# Side-chain changes in a minibinder against a DinB family protein

The target was a DinB family protein from the Bacteroidota/Chlorobiota group.

Target sequence: MLKESFIKIFERDIEKLKSEITLFDKEDDLWFTAGDVKNSAGNLALHLCGNLKHFIGHVLGGSNYIREREKEFSLRNVPKEELLKNIDEAKTVVLSTLSNLDEAKFDEVYDGKMSLGEVKIGLFVIHLATHLSYHLGQINYIRRLMIN

Starting binder: MRITPETKREIVEVLSFFMSEDDAYRLLDRAARDGADTEEEILWFLLFKGNVELEDVEEIAEILKAQ

Predicted complex (target, then binder):
């Protein structure tokens, strides 16, 4: 069943996001950027939380979340504990929203305001899962480069 | 669809937040070479082949409509 699979994958990857942020021993490293890389690990974590709360929580789930996407990339020096709280909130929103969706919803057309034509909600949710994994990989590599 | 040089620069500015400007120009050139001719085809190419952020795809859609 797609619903159960999505819940498992999102739970796994949001917990992995939490663990990656936890493993930054030096809080300043969360905000490090170098070279042509414009987005720190901390900004990517804020971005992932905002992305998931918005598209799953608000668009699919009907929550009142108001996304401030610009702040996801402009904020600096947000305390690590605040990032971890944000990730926990995003996990709760994602898992509760997906748990409450009817399985048939994944075959319906996504009705968010996009110029992409017909997109089934199932494909859209797959995109959100791969987007989470993509930025997780970036966060993991940023952290590992900082160890030395 | 024809993208003017000025519109192309606007799109590259959006794309350059997550990739180099050179990579952004290469991505748009690749879309044209691969036959993405309509607004929808260009946006799908950017989302799936370019791994462009969904919100940036939406901003680019507005840029294309304003051309």

All structures and effects described here were predicted by computation, and none was measured experimentally.

## The Phe55 and Phe73 surfaces of the target

With serine in place of binder Glu40, phenylalanine in place of Asn51, valine in place of Leu54 and proline in place of Glu55, predicted binding deteriorated sharply. No reliable complex emerged. Leu54 had rested against target Phe55, Met114 and Phe124, and Glu55 had paired with target Arg67 and Arg69, so both hydrophobic and ionic contacts may have suffered. The starting binder remained the template.

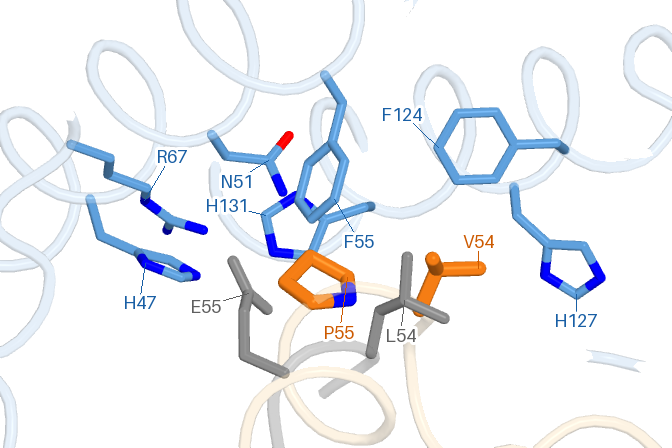
Proline and valine in place of binder Glu55 and Leu54 (old side chains gray, new orange), with target residues including Phe55, Arg67 and Phe124 (blue). Here and below, any dashes link polar atoms that lie close in one sampled model; the text goes by what most predictions agree on, which may be fewer bonds.

Introducing lysine in place of Phe17 and glycine in place of Ala24 raised predicted binding, and this mutant became the template. The contacts did not explain the gain. Phe17 had lain against target Phe73, whereas Lys17 sat near the like-charged target Arg69. Binder Ser16 lost its backbone hydrogen bond to target Lys38, and position 24 made no lasting contact.

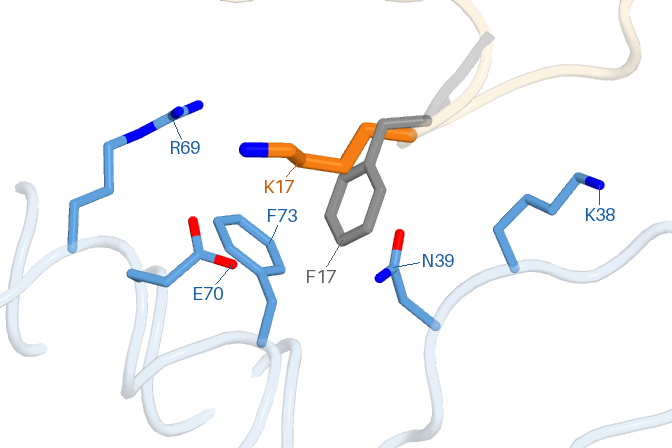
Lysine in place of binder Phe17, with target Lys38, Arg69 and Phe73.

The modelled interaction between the target and the mutant with alanine in place of Leu54 suffered. Leucine, in helix 4, had covered target Phe55, Met114 and Phe124, while alanine only grazed Phe55, Phe124 and His127. In this template, the larger side chain probably supplied useful hydrophobic packing.

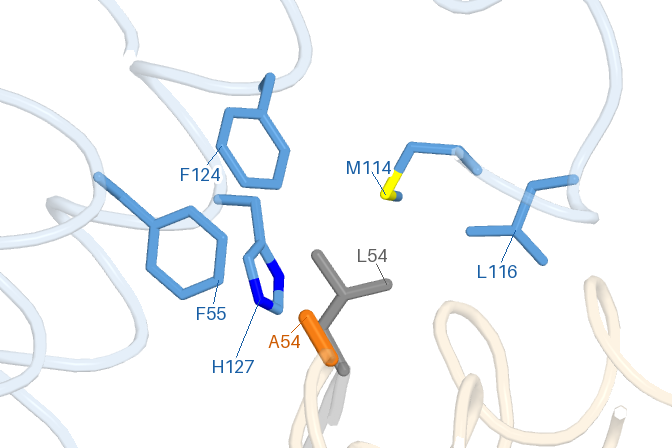
Alanine in place of binder Leu54, with target Phe55, Met114 and Phe124.

When the binder carried leucine in place of Phe18 and isoleucine in place of Val57, its predicted affinity fell. Position 18, in helix 1, kept its contact with target Phe73 but lost Asn39 and His135. Ile57 packed more fully against target Leu116 than valine had, yet the pair was unfavorable overall.

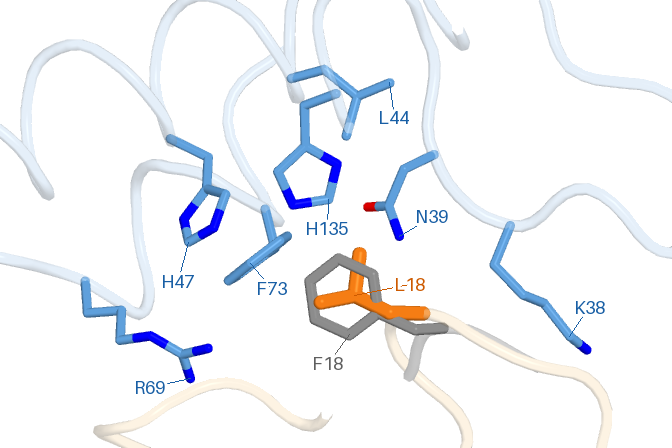
Leucine in place of binder Phe18, with target Asn39, Phe73 and His135.

## Helix 4 and the preceding loop

With asparagine in place of Glu55, computed binding deteriorated greatly, and the binder could not be placed reliably. Glutamate had lain against target Phe55 and formed salt bridges with Arg67 and Arg69. Removing its charge beside this basic patch was a plausible cause, at least in this template.

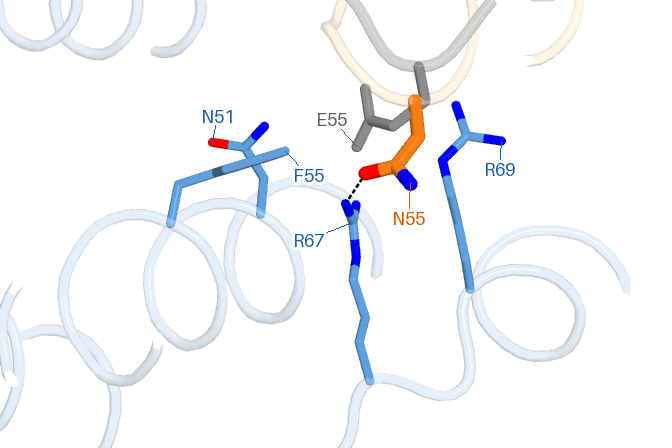
Asparagine in place of binder Glu55, with target Phe55, Arg67 and Arg69.

Introducing serine in place of Lys49 lowered predicted binding. This loop lysine had no persistent target contact, and serine merely brushed target Tyr134. However, binder Glu53 lost its hydrogen bonds to target His131 and His135, suggesting an indirect effect through the shape of the loop.

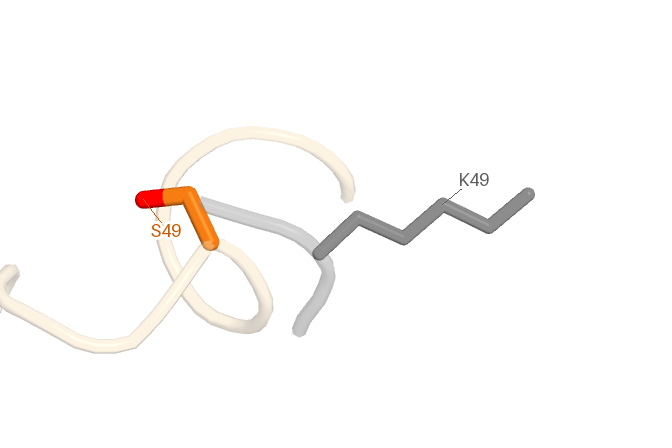
Serine in place of binder Lys49, with the old binder laid onto the new pose.

For the mutant with glutamine in place of both Leu43 and Ala61, aspartate in place of Glu53 and tyrosine in place of Leu54, the modelled interaction suffered. Tyr54 additionally reached target Tyr110, both glutamines met target Met114, and Asp53 exchanged a hydrogen bond to target His135 for a salt bridge with Arg69. Binder Glu58 lost its hydrogen bonds to target Ser115, and the losses may have outweighed the added contacts.

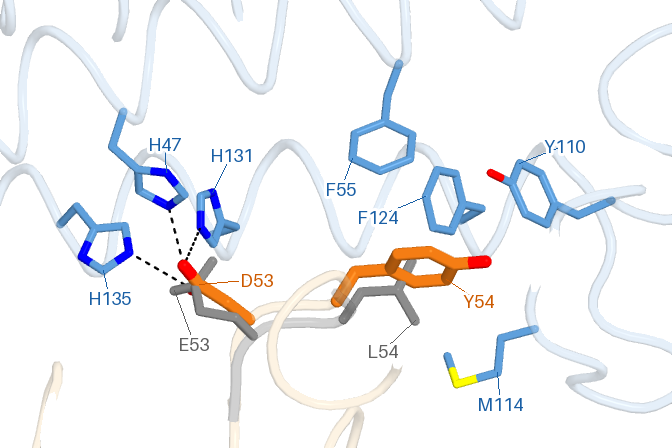
Tyrosine and aspartate in place of binder Leu54 and Glu53, with target His47, Phe55, Tyr110 and His131.

When the binder carried leucine in place of Phe18, alanine in place of both Phe48 and Leu54, and asparagine in place of Glu55, its predicted affinity rose. This mutant became the template. Leu18 contacted target His47, Phe73 and His135, while Ala48 gave up a marginal contact with target Leu123. Ala54 fitted against target Phe55 and Phe124, and Asn55 against target Phe55 and Arg69, without the former salt bridges. Binder Glu40 gained a hydrogen bond to target Ser115.

Ala54 and Asn55 had each been unfavorable alone. Together, the smaller side chains may have let the binder seat differently, although no single change could be credited.

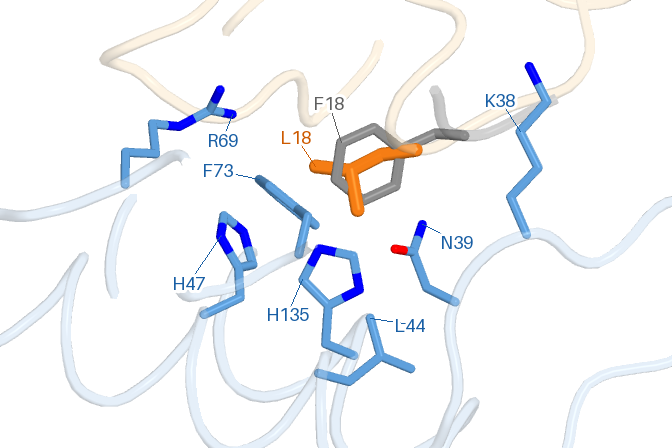
Leucine in place of binder Phe18, with target His47, Phe73 and His135.

## Helix 3 and neighboring contacts

With alanine in place of binder Asp22, glutamate in place of Trp44, tryptophan in place of Leu47 and glutamine in place of Asn51, predicted binding deteriorated sharply. The binder adopted a different pose. Glu44 lost the tryptophan's packing against target Val119 and Leu123, a nonpolar surface probably ill suited to a carboxylate. Trp47 retained target Leu116 but lost His127, and Gln51 made no lasting contact. Position 22 stayed out of the interface.

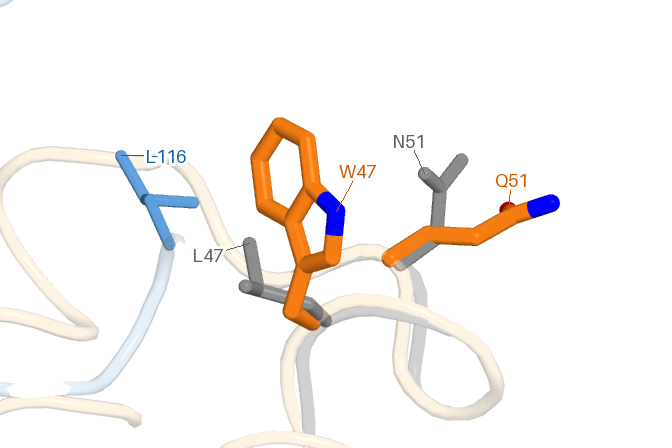
Tryptophan and glutamine in place of binder Leu47 and Asn51, with target Leu116 and the old binder laid onto the new pose.

Introducing phenylalanine in place of Leu43, tyrosine in place of Leu47, histidine in place of Glu53 and glutamine in place of Asn55 greatly lowered predicted binding and left the binding mode uncertain. In the template, Glu53 had taken over the salt bridges to target Arg67 and Arg69, which histidine could not supply. The larger aromatic groups may also have crowded target Leu116.

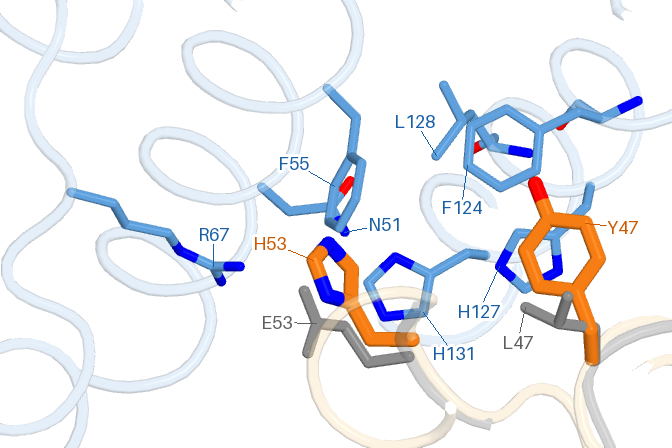
Histidine and tyrosine in place of binder Glu53 and Leu47, laid onto the template's pose, with target Arg67, His127 and His131.

For the mutant with threonine in place of Ser20, phenylalanine in place of Leu47, valine in place of Asn55 and aspartate in place of Glu58, the computed interaction suffered badly. Thr20 packed against target Asp36, Phe47 added target Met114 and Phe124, and Val55 kept the same partners. Asp58 hydrogen-bonded to the backbone of target Met114 but lost Phe55 and Lys113, while binder Glu40 lost target Ser115 and Gly117. The fit along this target loop may have been disturbed.

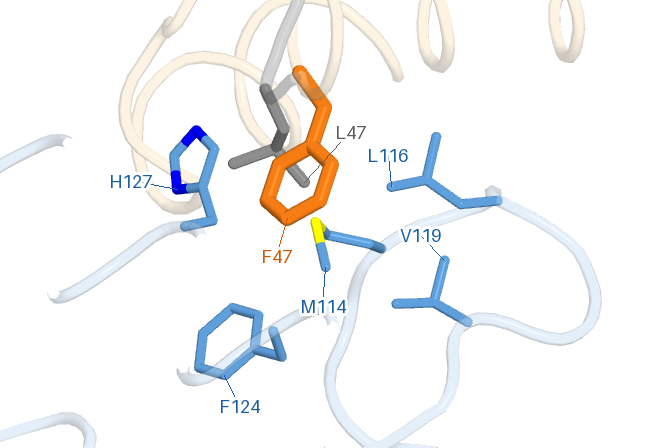
Phenylalanine in place of binder Leu47, with target Met114, Leu116, Phe124 and His127.

When the binder carried lysine in place of Glu40 and tyrosine in place of Asn51, its predicted affinity fell steeply, and no dependable complex was obtained. Glu40 had hydrogen-bonded to target Ser115, and binder Asn51 to the backbone of target Thr130. Either the charge reversal or the bulky ring could have disrupted these polar contacts.

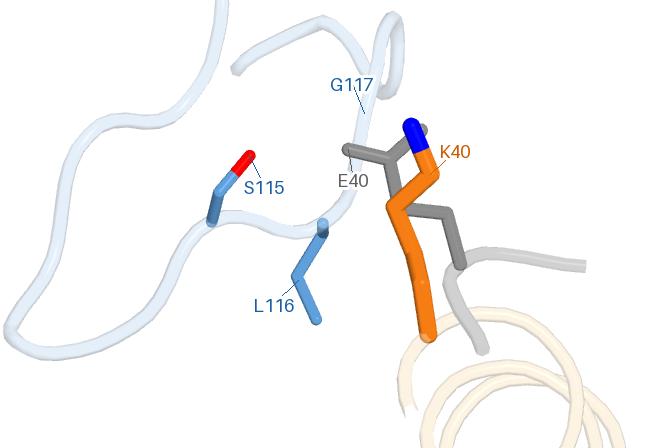
Lysine in place of binder Glu40, with target Ser115, Leu116 and Gly117.

## Around target Arg69, Phe124 and Tyr134

With glutamine in place of binder Glu40, glutamate in place of Asn51, aspartate in place of Glu53 and isoleucine in place of Val57, predicted binding remained comparable, and the template was kept. Glu51 gained a hydrogen bond to target Tyr134, whereas Gln40 lost the one to target Ser115. Asp53 preserved the arginine salt bridges but approached the like-charged target Glu72, and Ile57 still met target Met114. Gains and losses may have cancelled.

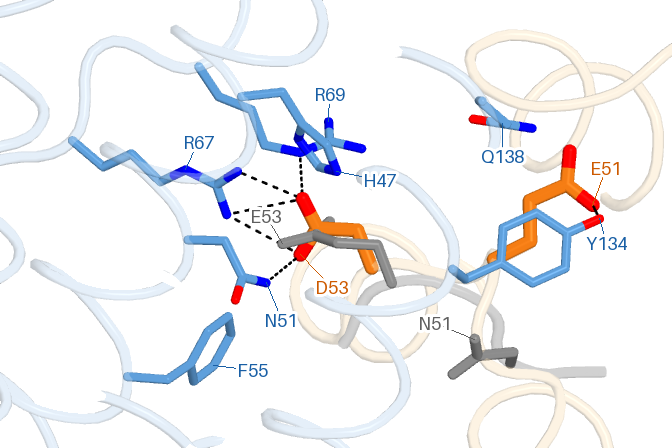
Aspartate and glutamate in place of binder Glu53 and Asn51, with target Arg67, Arg69 and Tyr134.

Introducing tryptophan in place of Asp56 sharply lowered computed binding, leaving no trustworthy pose. The aspartate, in helix 4, had formed a salt bridge with target Arg69. Loss of that charge pair, perhaps compounded by the bulk of the indole, was the likely cause.

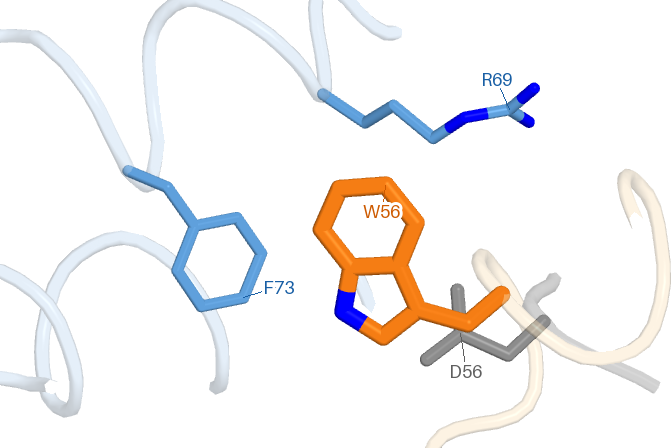
Tryptophan in place of binder Asp56, with target Arg69 and Phe73.

For the mutant with asparagine in place of Ser20, phenylalanine in place of both Leu43 and Leu47, and glutamine in place of Ala54, the modelled interaction suffered severely. Its contacts could not be assigned with confidence. Ala54 had faced target Phe55 and Phe124, where a longer polar side chain might fit poorly, and the new rings may have overfilled the space near target Leu116.

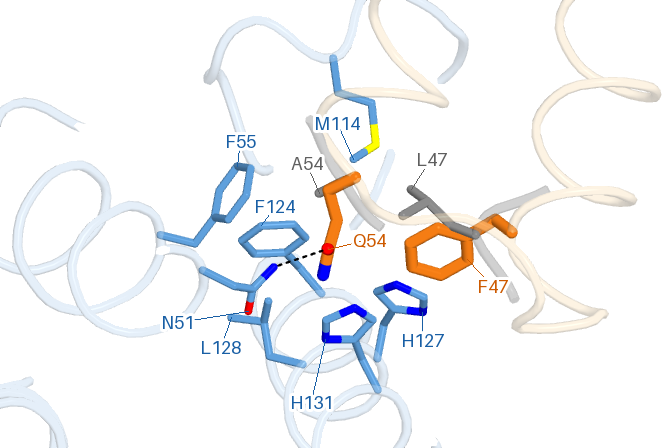
Glutamine and phenylalanine in place of binder Ala54 and Leu47, with target Phe55, Phe124 and His127.

When the binder carried only glutamate in place of Asn51, its predicted affinity rose greatly, and this mutant became the template. Asparagine had contacted target His131 and Tyr134 and hydrogen-bonded to the Thr130 backbone. Glutamate engaged only Tyr134, through packing and a hydrogen bond, consistent with a carboxylate being a good acceptor for a phenolic hydroxyl. Binder Gly50 gained a backbone hydrogen bond to target His131, and binder Leu47 reached target Phe124. The changes that accompanied Glu51 earlier had apparently masked its benefit.

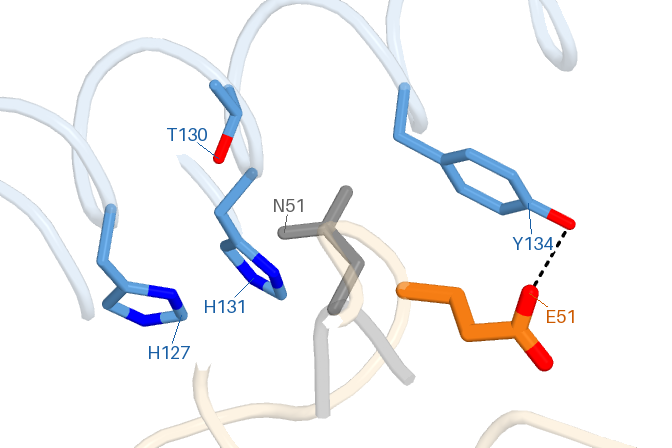
Glutamate in place of binder Asn51, with target Thr130, His131 and Tyr134.

## Helices 1 and 4 beside target Arg69

With glycine in place of Lys17, aspartate in place of Leu18, serine in place of Glu51 and glutamine in place of Asp56, predicted binding deteriorated greatly, and the pose was unresolved. Lys17 and Leu18 had both packed against target Phe73, a role poorly suited to glycine and aspartate. The mutant also lacked the carboxylates at positions 51 and 56 that had engaged target Tyr134 and Arg69, so several losses probably combined.

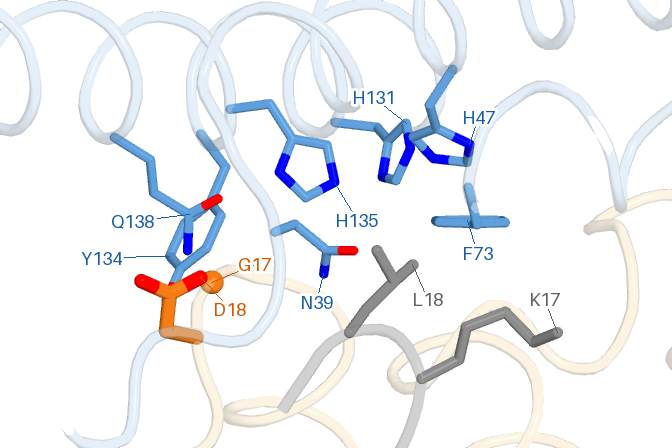
Aspartate and glycine in place of binder Leu18 and Lys17, laid onto the template's pose, with target Asn39, His47 and Phe73.

Introducing proline in place of Ala54 and glutamate in place of Asn55 steeply lowered predicted binding, with no reliable placement. The replaced residues had contacted target Phe55, Phe124 and Arg69. Glutamate had served earlier templates well, so proline may have distorted the local backbone, although the two changes were not separated.

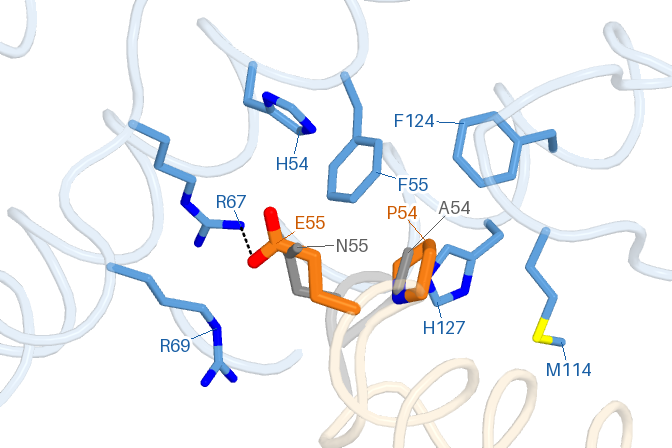
Glutamate and proline in place of binder Asn55 and Ala54, with target Phe55, Arg67, Arg69 and Phe124.

The modelled interaction between the target and the mutant with arginine in place of both Lys17 and Asp56 suffered heavily, and no convincing complex formed. Lys17 already lay near target Arg69. Turning that arginine's salt-bridge partner, binder Asp56, into another cation probably made the region repulsive.

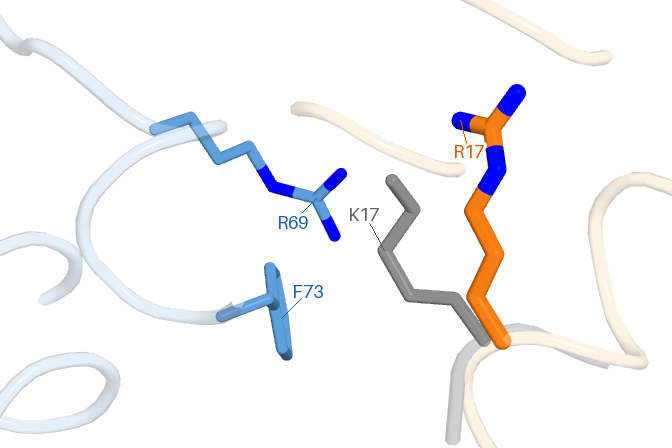
Arginine in place of binder Lys17, laid onto the template's pose, with target Arg69 and Phe73.

## The interface as a whole

The best design was the template obtained with glutamate alone in place of binder Asn51. It differed from the start at Lys17, Leu18, Gly24, Ala48, Glu51, Ala54 and Asn55, and was predicted to bind far better, with a confidently modelled interface.

Final binder: MRITPETKREIVEVLSKLMSEDDGYRLLDRAARDGADTEEEILWFLLAKGEVEANDVEEIAEILKAQ

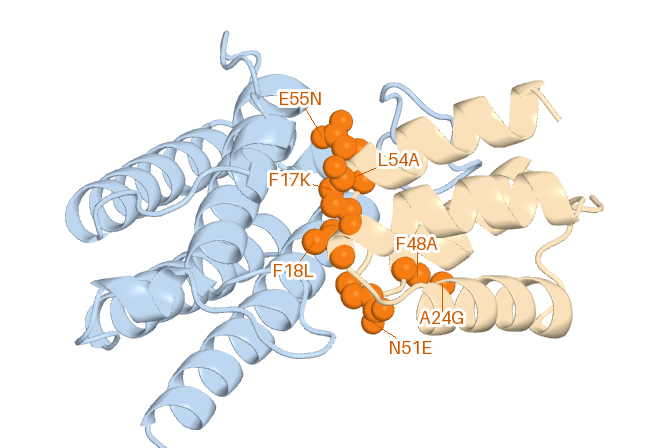
The final complex, with the target pale blue, the binder pale orange and side chains that differ from the start as orange spheres.

The predictions favored a hydrophobic center bordered by acidic side chains. In helix 3, binder Trp44 and Leu47 covered target Leu116, Val119, Leu123, Phe124 and His127. In helix 4, nonpolar Ala54 and Val57 met target Phe55, Phe124 and Met114, with binder Glu58 packing alongside. In helix 1, Lys17 and Leu18 offered aliphatic surface to target Phe73.

At the border, the models favored carboxylates at binder positions 53 and 56 facing the target's Arg67 and Arg69 patch, at position 40 facing target Ser115, and at position 51 facing target Tyr134. Glu51 was the only gain traced to a single change.

The predictions disfavored mutants that removed Asp56, put positive charge at binder position 40, placed aromatic rings at 43 or 47, or introduced proline at 54 or 55, although most of this evidence came from combined changes. Preferences at positions 18, 54 and 55 depended on context: the smaller Leu18, Ala54 and Asn55 were favored only when introduced together with Ala48.